Q: What surface does the binder cover on this target, a phosphoglucomutase from Eubacteriales, or possibly one domain of it?

A: It covers a patch of strands and loops where exposed hydrophobic side chains lie among charged ones. The binder, a 63-residue miniprotein, meets it mainly with its second and third helices. All structures and outcomes here are computed from a model of the interface, not measured.

Q: The target sequence is: MFVEKLNKKPSGVYIIEEEKDIVNGIWEGFLDHDNVNHQSISIYTEPKFTGEKVDNYFISTPSETPWKTHLKVFSKSEKIYIVYETTGDQVEAEDINSINQRFDDYRENGVIDGGYFIRDGDM

The starting binder is: SSIAERYKKILKEKGLSVDEAWEALLEIIQEARKNGPDSEEQQREIEEAIEEFRRVAREAKQQ

Computed backbone of the complex, before any changes:
Amino acid sequence: MFVEKLNKKPSGVYIIEEEKDIVNGIWEGFLDHDNVNHQSISIYTEPKFTGEKVDNYFISTPSETPWKTHLKVFSKSEKIYIVYETTGDQVEAEDINSINQRFDDYRENGVIDGGYFIRDGDM
Amino acid sequence: SSIAERYKKILKEKGLSVDEAWEALLEIIQEARKNGPDSEEQQREIEEAIEEFRRVAREAKQQ
């Protein structure tokens, strides 16, 4: 599944909510977007800040990709909803190469491959 | 206190649905972040506003 990149904002923030499935009491992974304000991270068992607050989680950042945010979350709920603020995504080489591949496909076929990113939804 | 008090006033004066209260909360947070650096006071005010939204959502769920 592709996630649409967020353009960087010169001021202000995006507010993102991501639904994650808990498996064996744990969800572990990267948030969909970059440059997350770690203090803004709030995790609940129901959407839009409802249900129970989840406080048992750990944040980390890879040294080689410091714009990424990794979480390990512990919960007895089947699902969690992670809300956070971001100023927008980092452009990476893969993003540029993907764009070039779409143009190459279009030039050869006359049709752009339907590879638009689909957002998880602003919530 | 002005962030949280402004949100409480909006909730009382407008009779908002839960969805409208949610959108108003997002606007309050976005405005707070737009023009200034994060501060512990600002974060506390935002958390108080979130608790007001949670109250509205709980009351709606009980109906």

What happens with phenylalanine in place of Leu26 and glutamine in place of Arg33?

A: This candidate ranks far worse. In the starting binder, Leu26 rests against the target's Ile15, while Arg33 lies along the target's Val13 and forms a salt bridge with its Glu85. The candidate has no reliable bound arrangement, so the cost could come from added bulk, lost charge or both. The start remains the working design.

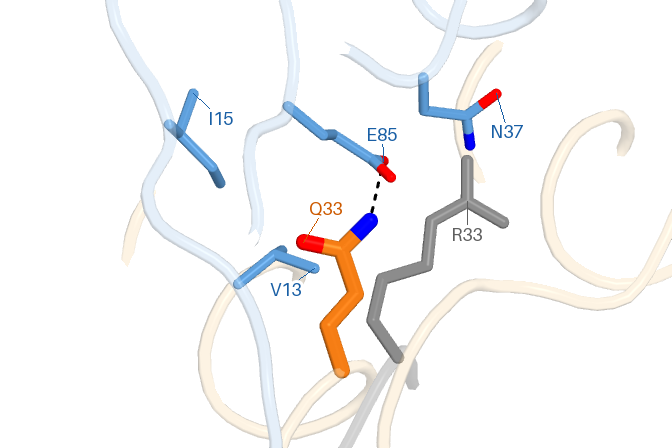
Glutamine in place of Arg33 near the target's Val13, Ile15, Asn37 and Glu85, with the old side chain gray, the new one orange and target residues blue. In every panel, a dashed line is a polar contact in that particular model; the text goes by what most predictions agree on, which may be fewer bonds.

Q: And glutamine in place of Arg33 alone?

A: Predicted binding is reduced. Glutamine still touches the target's Val13 and Glu85, but a neutral hydrogen bond replaces the salt bridge, and the binder's Asp38 now sits close to the like charge of Glu85. Arginine's positive charge seems useful here, and it stays. The milder loss suggests that Phe26 adds to the previous candidate's trouble.

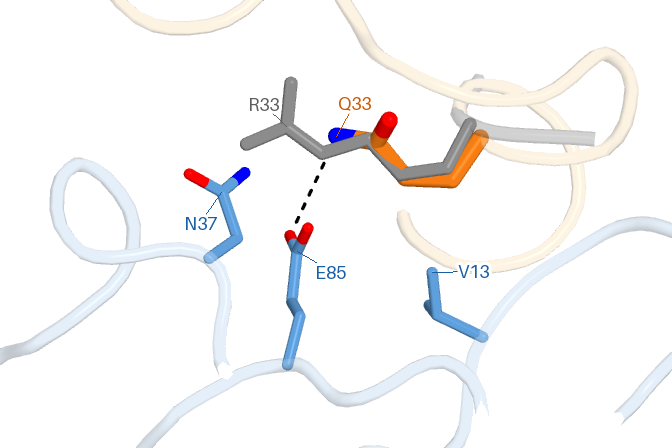
Glutamine in place of Arg33, with the target's Val13, Asn37 and Glu85.

Q: How does phenylalanine in place of Ile50 fare?

A: It is predicted to diminish binding sharply. Ile50, on the binder's third helix, nestles against the target's Phe49. With phenylalanine the model cannot place the binder convincingly, perhaps because a large, rigid ring does not fit the space isoleucine fills. Ile50 stays.

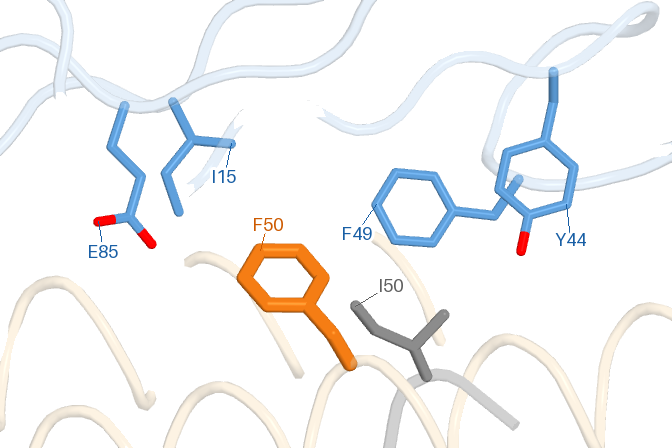
Phenylalanine in place of Ile50, with the target's Ile15, Tyr44, Phe49 and Glu85.

Q: What about glutamate in place of Arg33?

A: The candidate is predicted to bind more weakly. Glutamate keeps the packing with the target's Val13 and Glu85, but sets a negative charge beside Glu85. Both glutamine and glutamate preserve the packing and lose ground, which points to the salt bridge as arginine's advantage. The working design is unchanged.

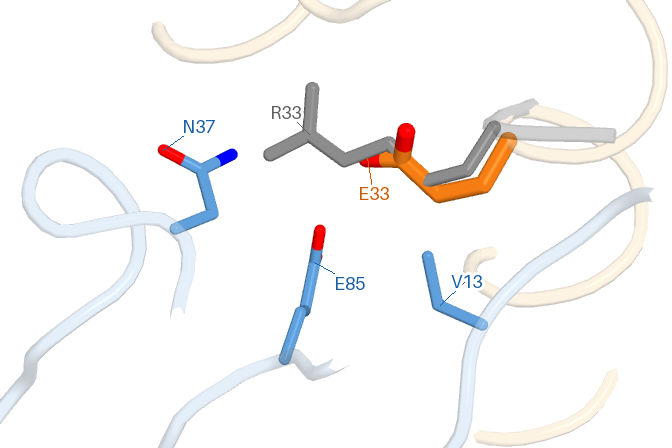
Glutamate in place of Arg33, with the target's Val13, Asn37 and Glu85.

Q: What comes of arginine in place of Lys34 with tyrosine in place of Phe53?

A: Predicted binding is improved. On the binder's second helix, Lys34 only grazes the target's Ser11 and Gly12, whereas arginine settles against Ser11. On the third, the ring at position 53 trades contact with the target's Lys48 for its Phe49. The binder's Gln30 also gains a hydrogen bond to the backbone of the target's Val13. A closer fit at either site could be responsible, and both changes enter the working design.

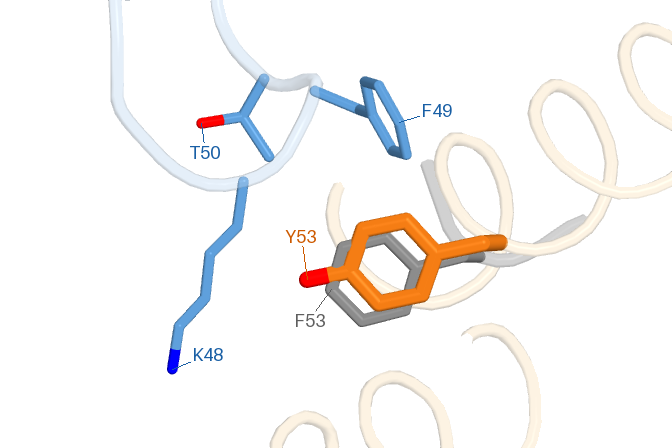
Tyrosine in place of Phe53, with the target's Lys48, Phe49 and Thr50.

Q: Does glutamine in place of Asn35 matter?

A: It is predicted to be neutral. Neither amide, at this position on the binder's second helix, makes lasting contact with the target, so the extra length has no evident partner. Asn35 is retained.

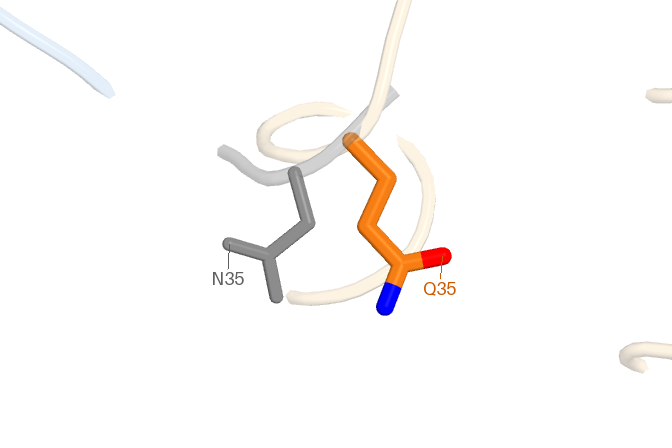
Glutamine in place of Asn35, with no target residue near enough to draw.

Q: And alanine in place of Arg58?

A: Predicted binding is essentially unchanged. Arg58 belongs to the binder's third helix but does not steadily engage the target, and neither does alanine. Its charge and length appear dispensable for this interface, though the working design keeps it.

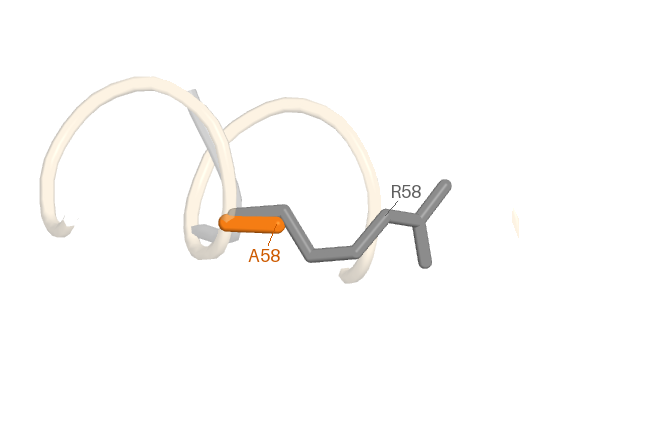
Alanine in place of Arg58, with no target residue near enough to draw.

Q: How about leucine in place of Asp38 and glycine in place of Arg54?

A: The pair is predicted to be strongly deleterious, and no dependable complex emerges. Asp38, in a binder loop, hydrogen-bonds to the target's Asn37. Arg54, on the third helix, lies against the target's Tyr44 and Phe49 and hydrogen-bonds to the backbone of Phe49 and Gly51. Neither replacement side chain can form such bonds, and glycine may also loosen the helix. The effects cannot be separated, and neither change is kept.

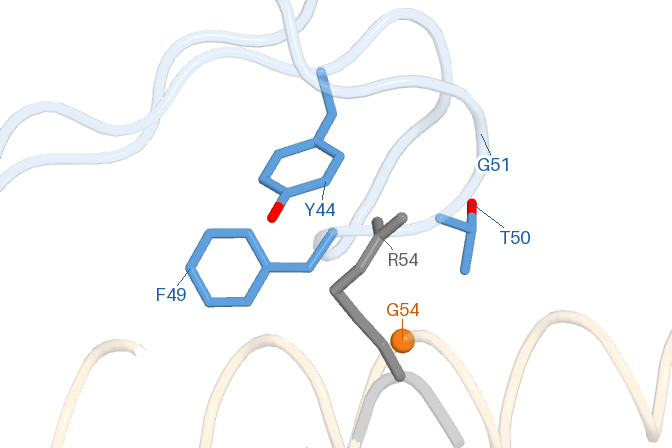
Glycine in place of Arg54, with the target's Tyr44, Phe49, Thr50 and Gly51.

Q: What of phenylalanine in place of Gln30 and methionine in place of Arg54?

A: This ranks far worse too, with the binder's placement uncertain. In the working design, Gln30 touches the target's Val13 and Ile15 and bonds to the Val13 backbone. Methionine resembles arginine's greasy stem, but neither new side chain can donate a hydrogen bond to the target's backbone. That may explain the loss, although the phenyl ring's bulk could also contribute. Both original residues stay.

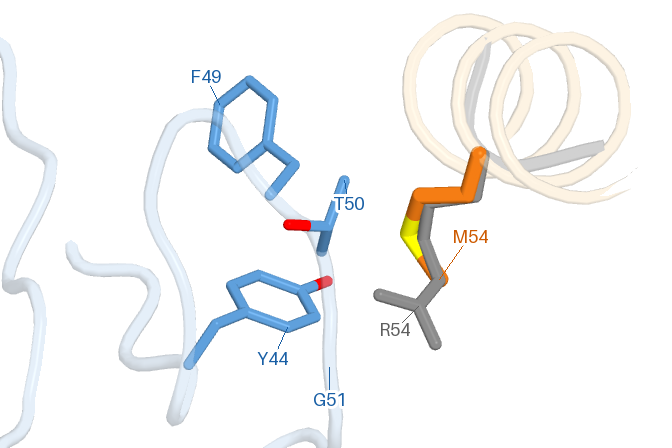
Methionine in place of Arg54, overlaid on the working design's pose, with the target's Tyr44, Phe49, Thr50 and Gly51.

Q: What do glutamate in place of Leu25 and serine in place of Leu26 do?

A: Together they are predicted to diminish binding greatly, leaving no well-defined binding mode. These second-helix leucines cover the target's Phe49 and Ile15, respectively. A charged side chain and a small polar one are probably poor partners for such hydrophobic groups, though their shares of the loss are unknown. The leucines remain.

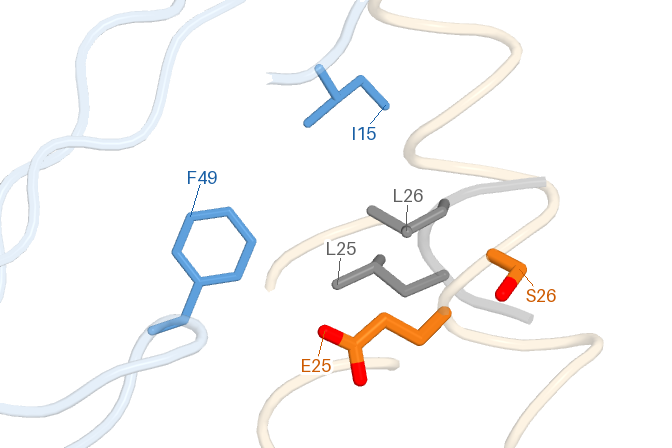
Glutamate in place of Leu25 and serine in place of Leu26, overlaid on the working design's pose, with the target's Ile15 and Phe49.

Q: And methionine in place of Leu25 with histidine in place of Arg54?

A: The candidate is predicted to bind much more weakly. Methionine still meets the target's Phe49. Histidine keeps arginine's packing and its bond to the Phe49 backbone, and adds a hydrogen bond to the target's Tyr44, but misses Gly51. The binder's Tyr53 gains a bond to the target's Lys48 backbone. Farther away, its Gln30 and Gln43 lose their bonds to the backbone of the target's Val13 and Gln39, and its Arg34 leaves Ser11. Either change might be shifting the whole binder, and neither is adopted.

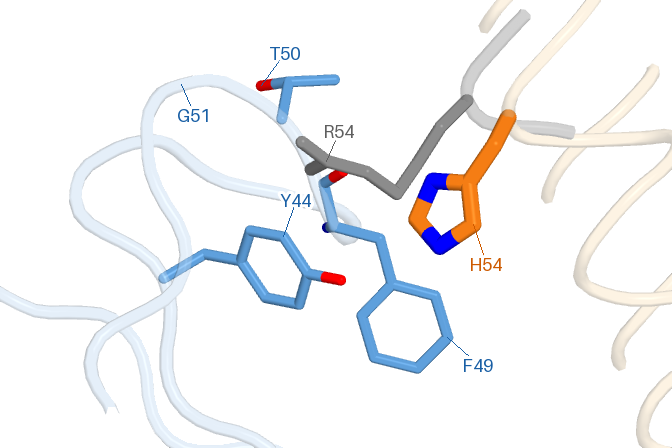
Histidine in place of Arg54, with the target's Tyr44, Phe49, Thr50 and Gly51.

Q: What is the outcome with tyrosine in place of Arg34 and phenylalanine in place of Ile50?

A: Predicted binding is greatly reduced. The working design's Arg34 contacts the target's Ser11 and its Ile50 contacts Phe49, but this candidate finds no trustworthy fit. Phenylalanine at position 50 has a similar effect alone in the starting binder, so little can be concluded about Tyr34. Both are set aside.

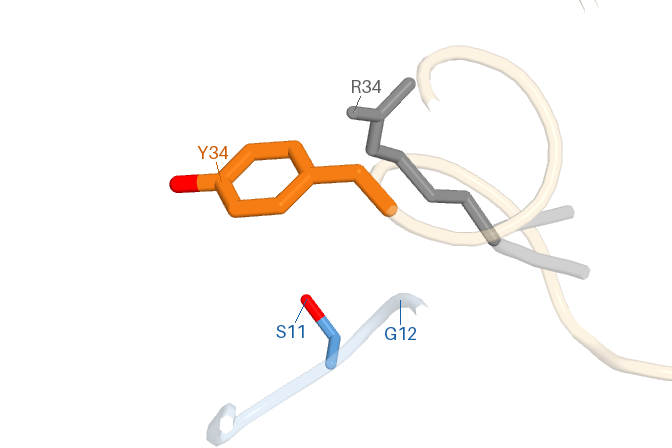
Tyrosine in place of Arg34, with the target's Ser11 and Gly12.

Q: How does glutamine in place of Arg33 combine with phenylalanine in place of Arg54?

A: The combination ranks far worse, and the model cannot settle on a complex. The new side chains can supply neither the salt bridge to the target's Glu85 nor the bonds to its Phe49 and Gly51 backbone. Gln33 alone costs less in the starting binder, suggesting that losing Arg54 adds to the damage. Both arginines stay.

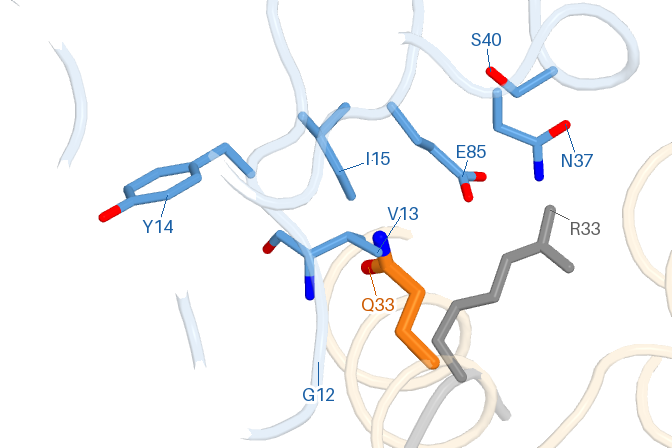
Glutamine in place of Arg33, overlaid on the working design's pose, with nearby target residues including Val13, Asn37 and Glu85.

Q: What about tyrosine in place of Trp22?

A: It is predicted to boost binding. Both rings, on the binder's second helix, lie against the target's Lys48 and Phe49, so the contacts alone do not explain the gain. The smaller ring may simply fit more comfortably. Tyr22 joins the working design.

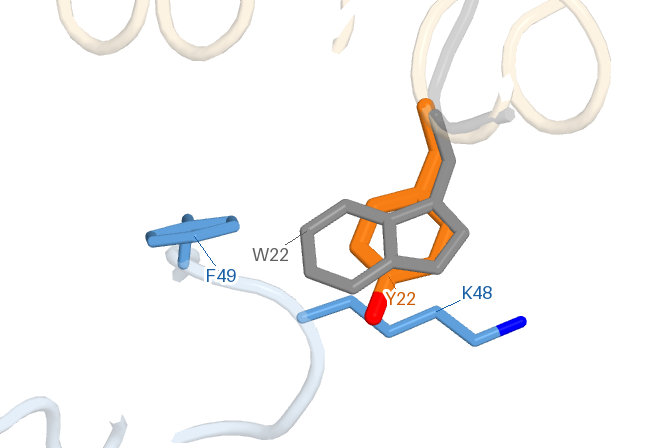
Tyrosine in place of Trp22, with the target's Lys48 and Phe49.

Q: And tryptophan in place of Tyr22 with lysine in place of Arg34?

A: That ranks worse. Tryptophan meets the same target residues as tyrosine, while lysine touches the target's Gly12 instead of Ser11. The previous comparison suggests tryptophan accounts for at least part of the decline, leaving lysine's effect unresolved. Tyr22 and Arg34 are kept.

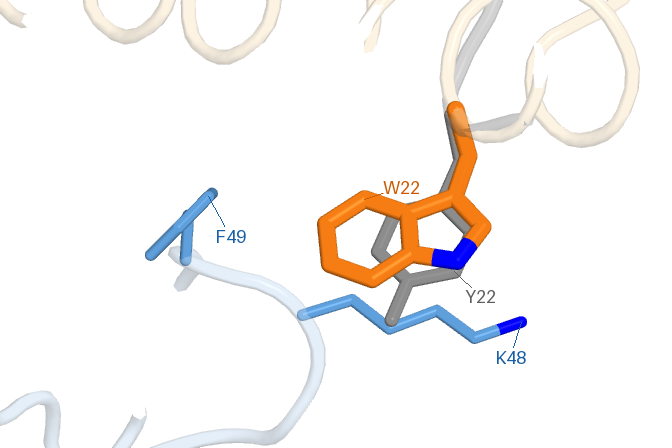
Tryptophan in place of Tyr22, with the target's Lys48 and Phe49.

Q: What follows from histidine in place of Gln43 and serine in place of Glu47?

A: Predicted binding is about the same. On the binder's third helix, histidine still leans on the target's Gln39 but lacks glutamine's bond to its backbone. Serine gives up glutamate's faint contact with Gln39, and the binder's Gln30 gains packing with the target's Val13. This edge appears tolerant, or the effects may cancel. The working design stands.

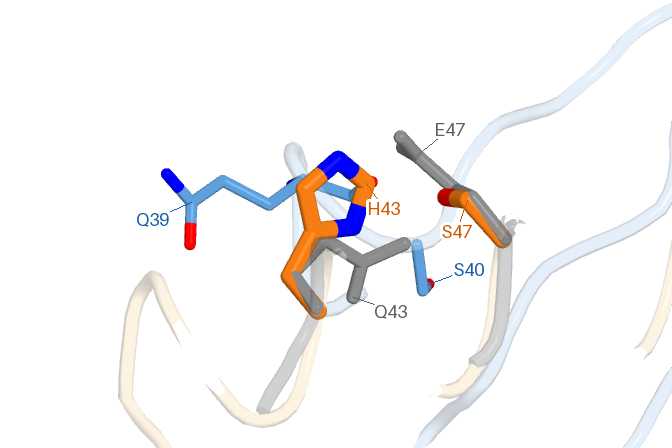
Histidine in place of Gln43 and serine in place of Glu47, with the target's Gln39 and Ser40.

Q: And arginine in place of Lys9?

A: The change is predicted to be neutral. It preserves a positive charge on the binder's first helix, where neither side chain makes sustained contact with the target. Lys9 stays.

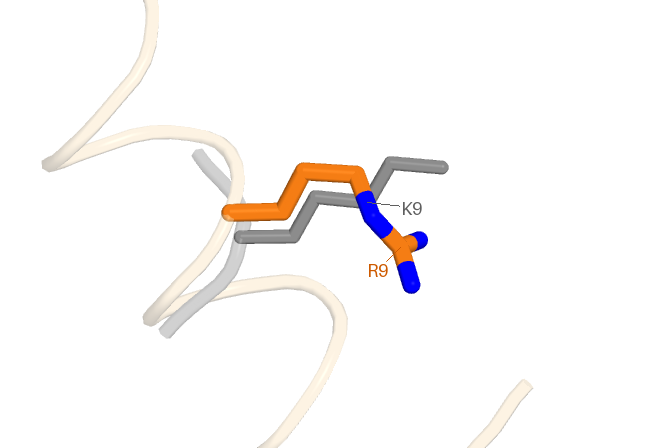
Arginine in place of Lys9, with no target residue near enough to draw.

Q: Which design is best overall?

A: The one with tyrosine in place of Trp22, arginine in place of Lys34 and tyrosine in place of Phe53. It ranks far better than the start, and its interface is predicted with confidence.

Its sequence is: SSIAERYKKILKEKGLSVDEAYEALLEIIQEARRNGPDSEEQQREIEEAIEEYRRVAREAKQQ

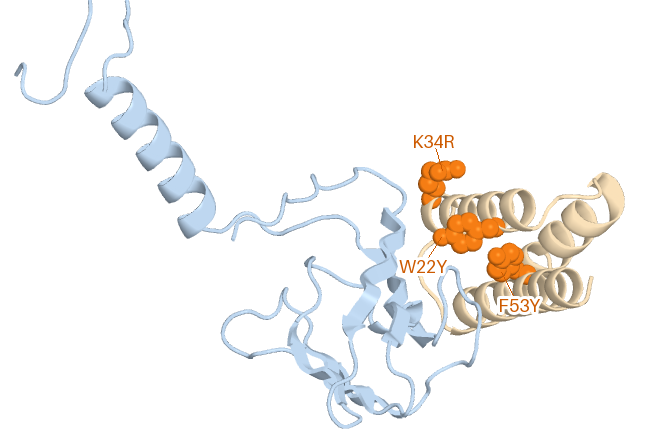
The final complex, with the target pale blue, the binder pale orange and side chains that differ from the start as orange spheres.

Q: What does this target want from a binder?

A: The predictions favor hydrophobic cover for the target's Phe49, from the binder's Tyr22, Leu25, Ile50 and Tyr53, and for its Ile15, from Leu26 and Ile29 alongside Gln30. Tyrosine is preferred to tryptophan at position 22, and isoleucine to phenylalanine at 50.

They also favor long polar side chains around that core: Arg33 to pair with the target's Glu85, and Arg54 to lie on its Tyr44 and Phe49 while bonding to the loop backbone. Support for Arg54 comes only from paired changes, as does that for Arg34 and Tyr53. The binder's Asp38 and Lys61 add polar links to the target's Asn37 and Glu46, though neither is examined alone.

The predictions argue against neutral or acidic residues at binder position 33 and, less directly, against replacing Arg54, making both core leucines polar or adding bulk at 26. The changes at positions 9, 35, 43, 47 and 58 make little predicted difference.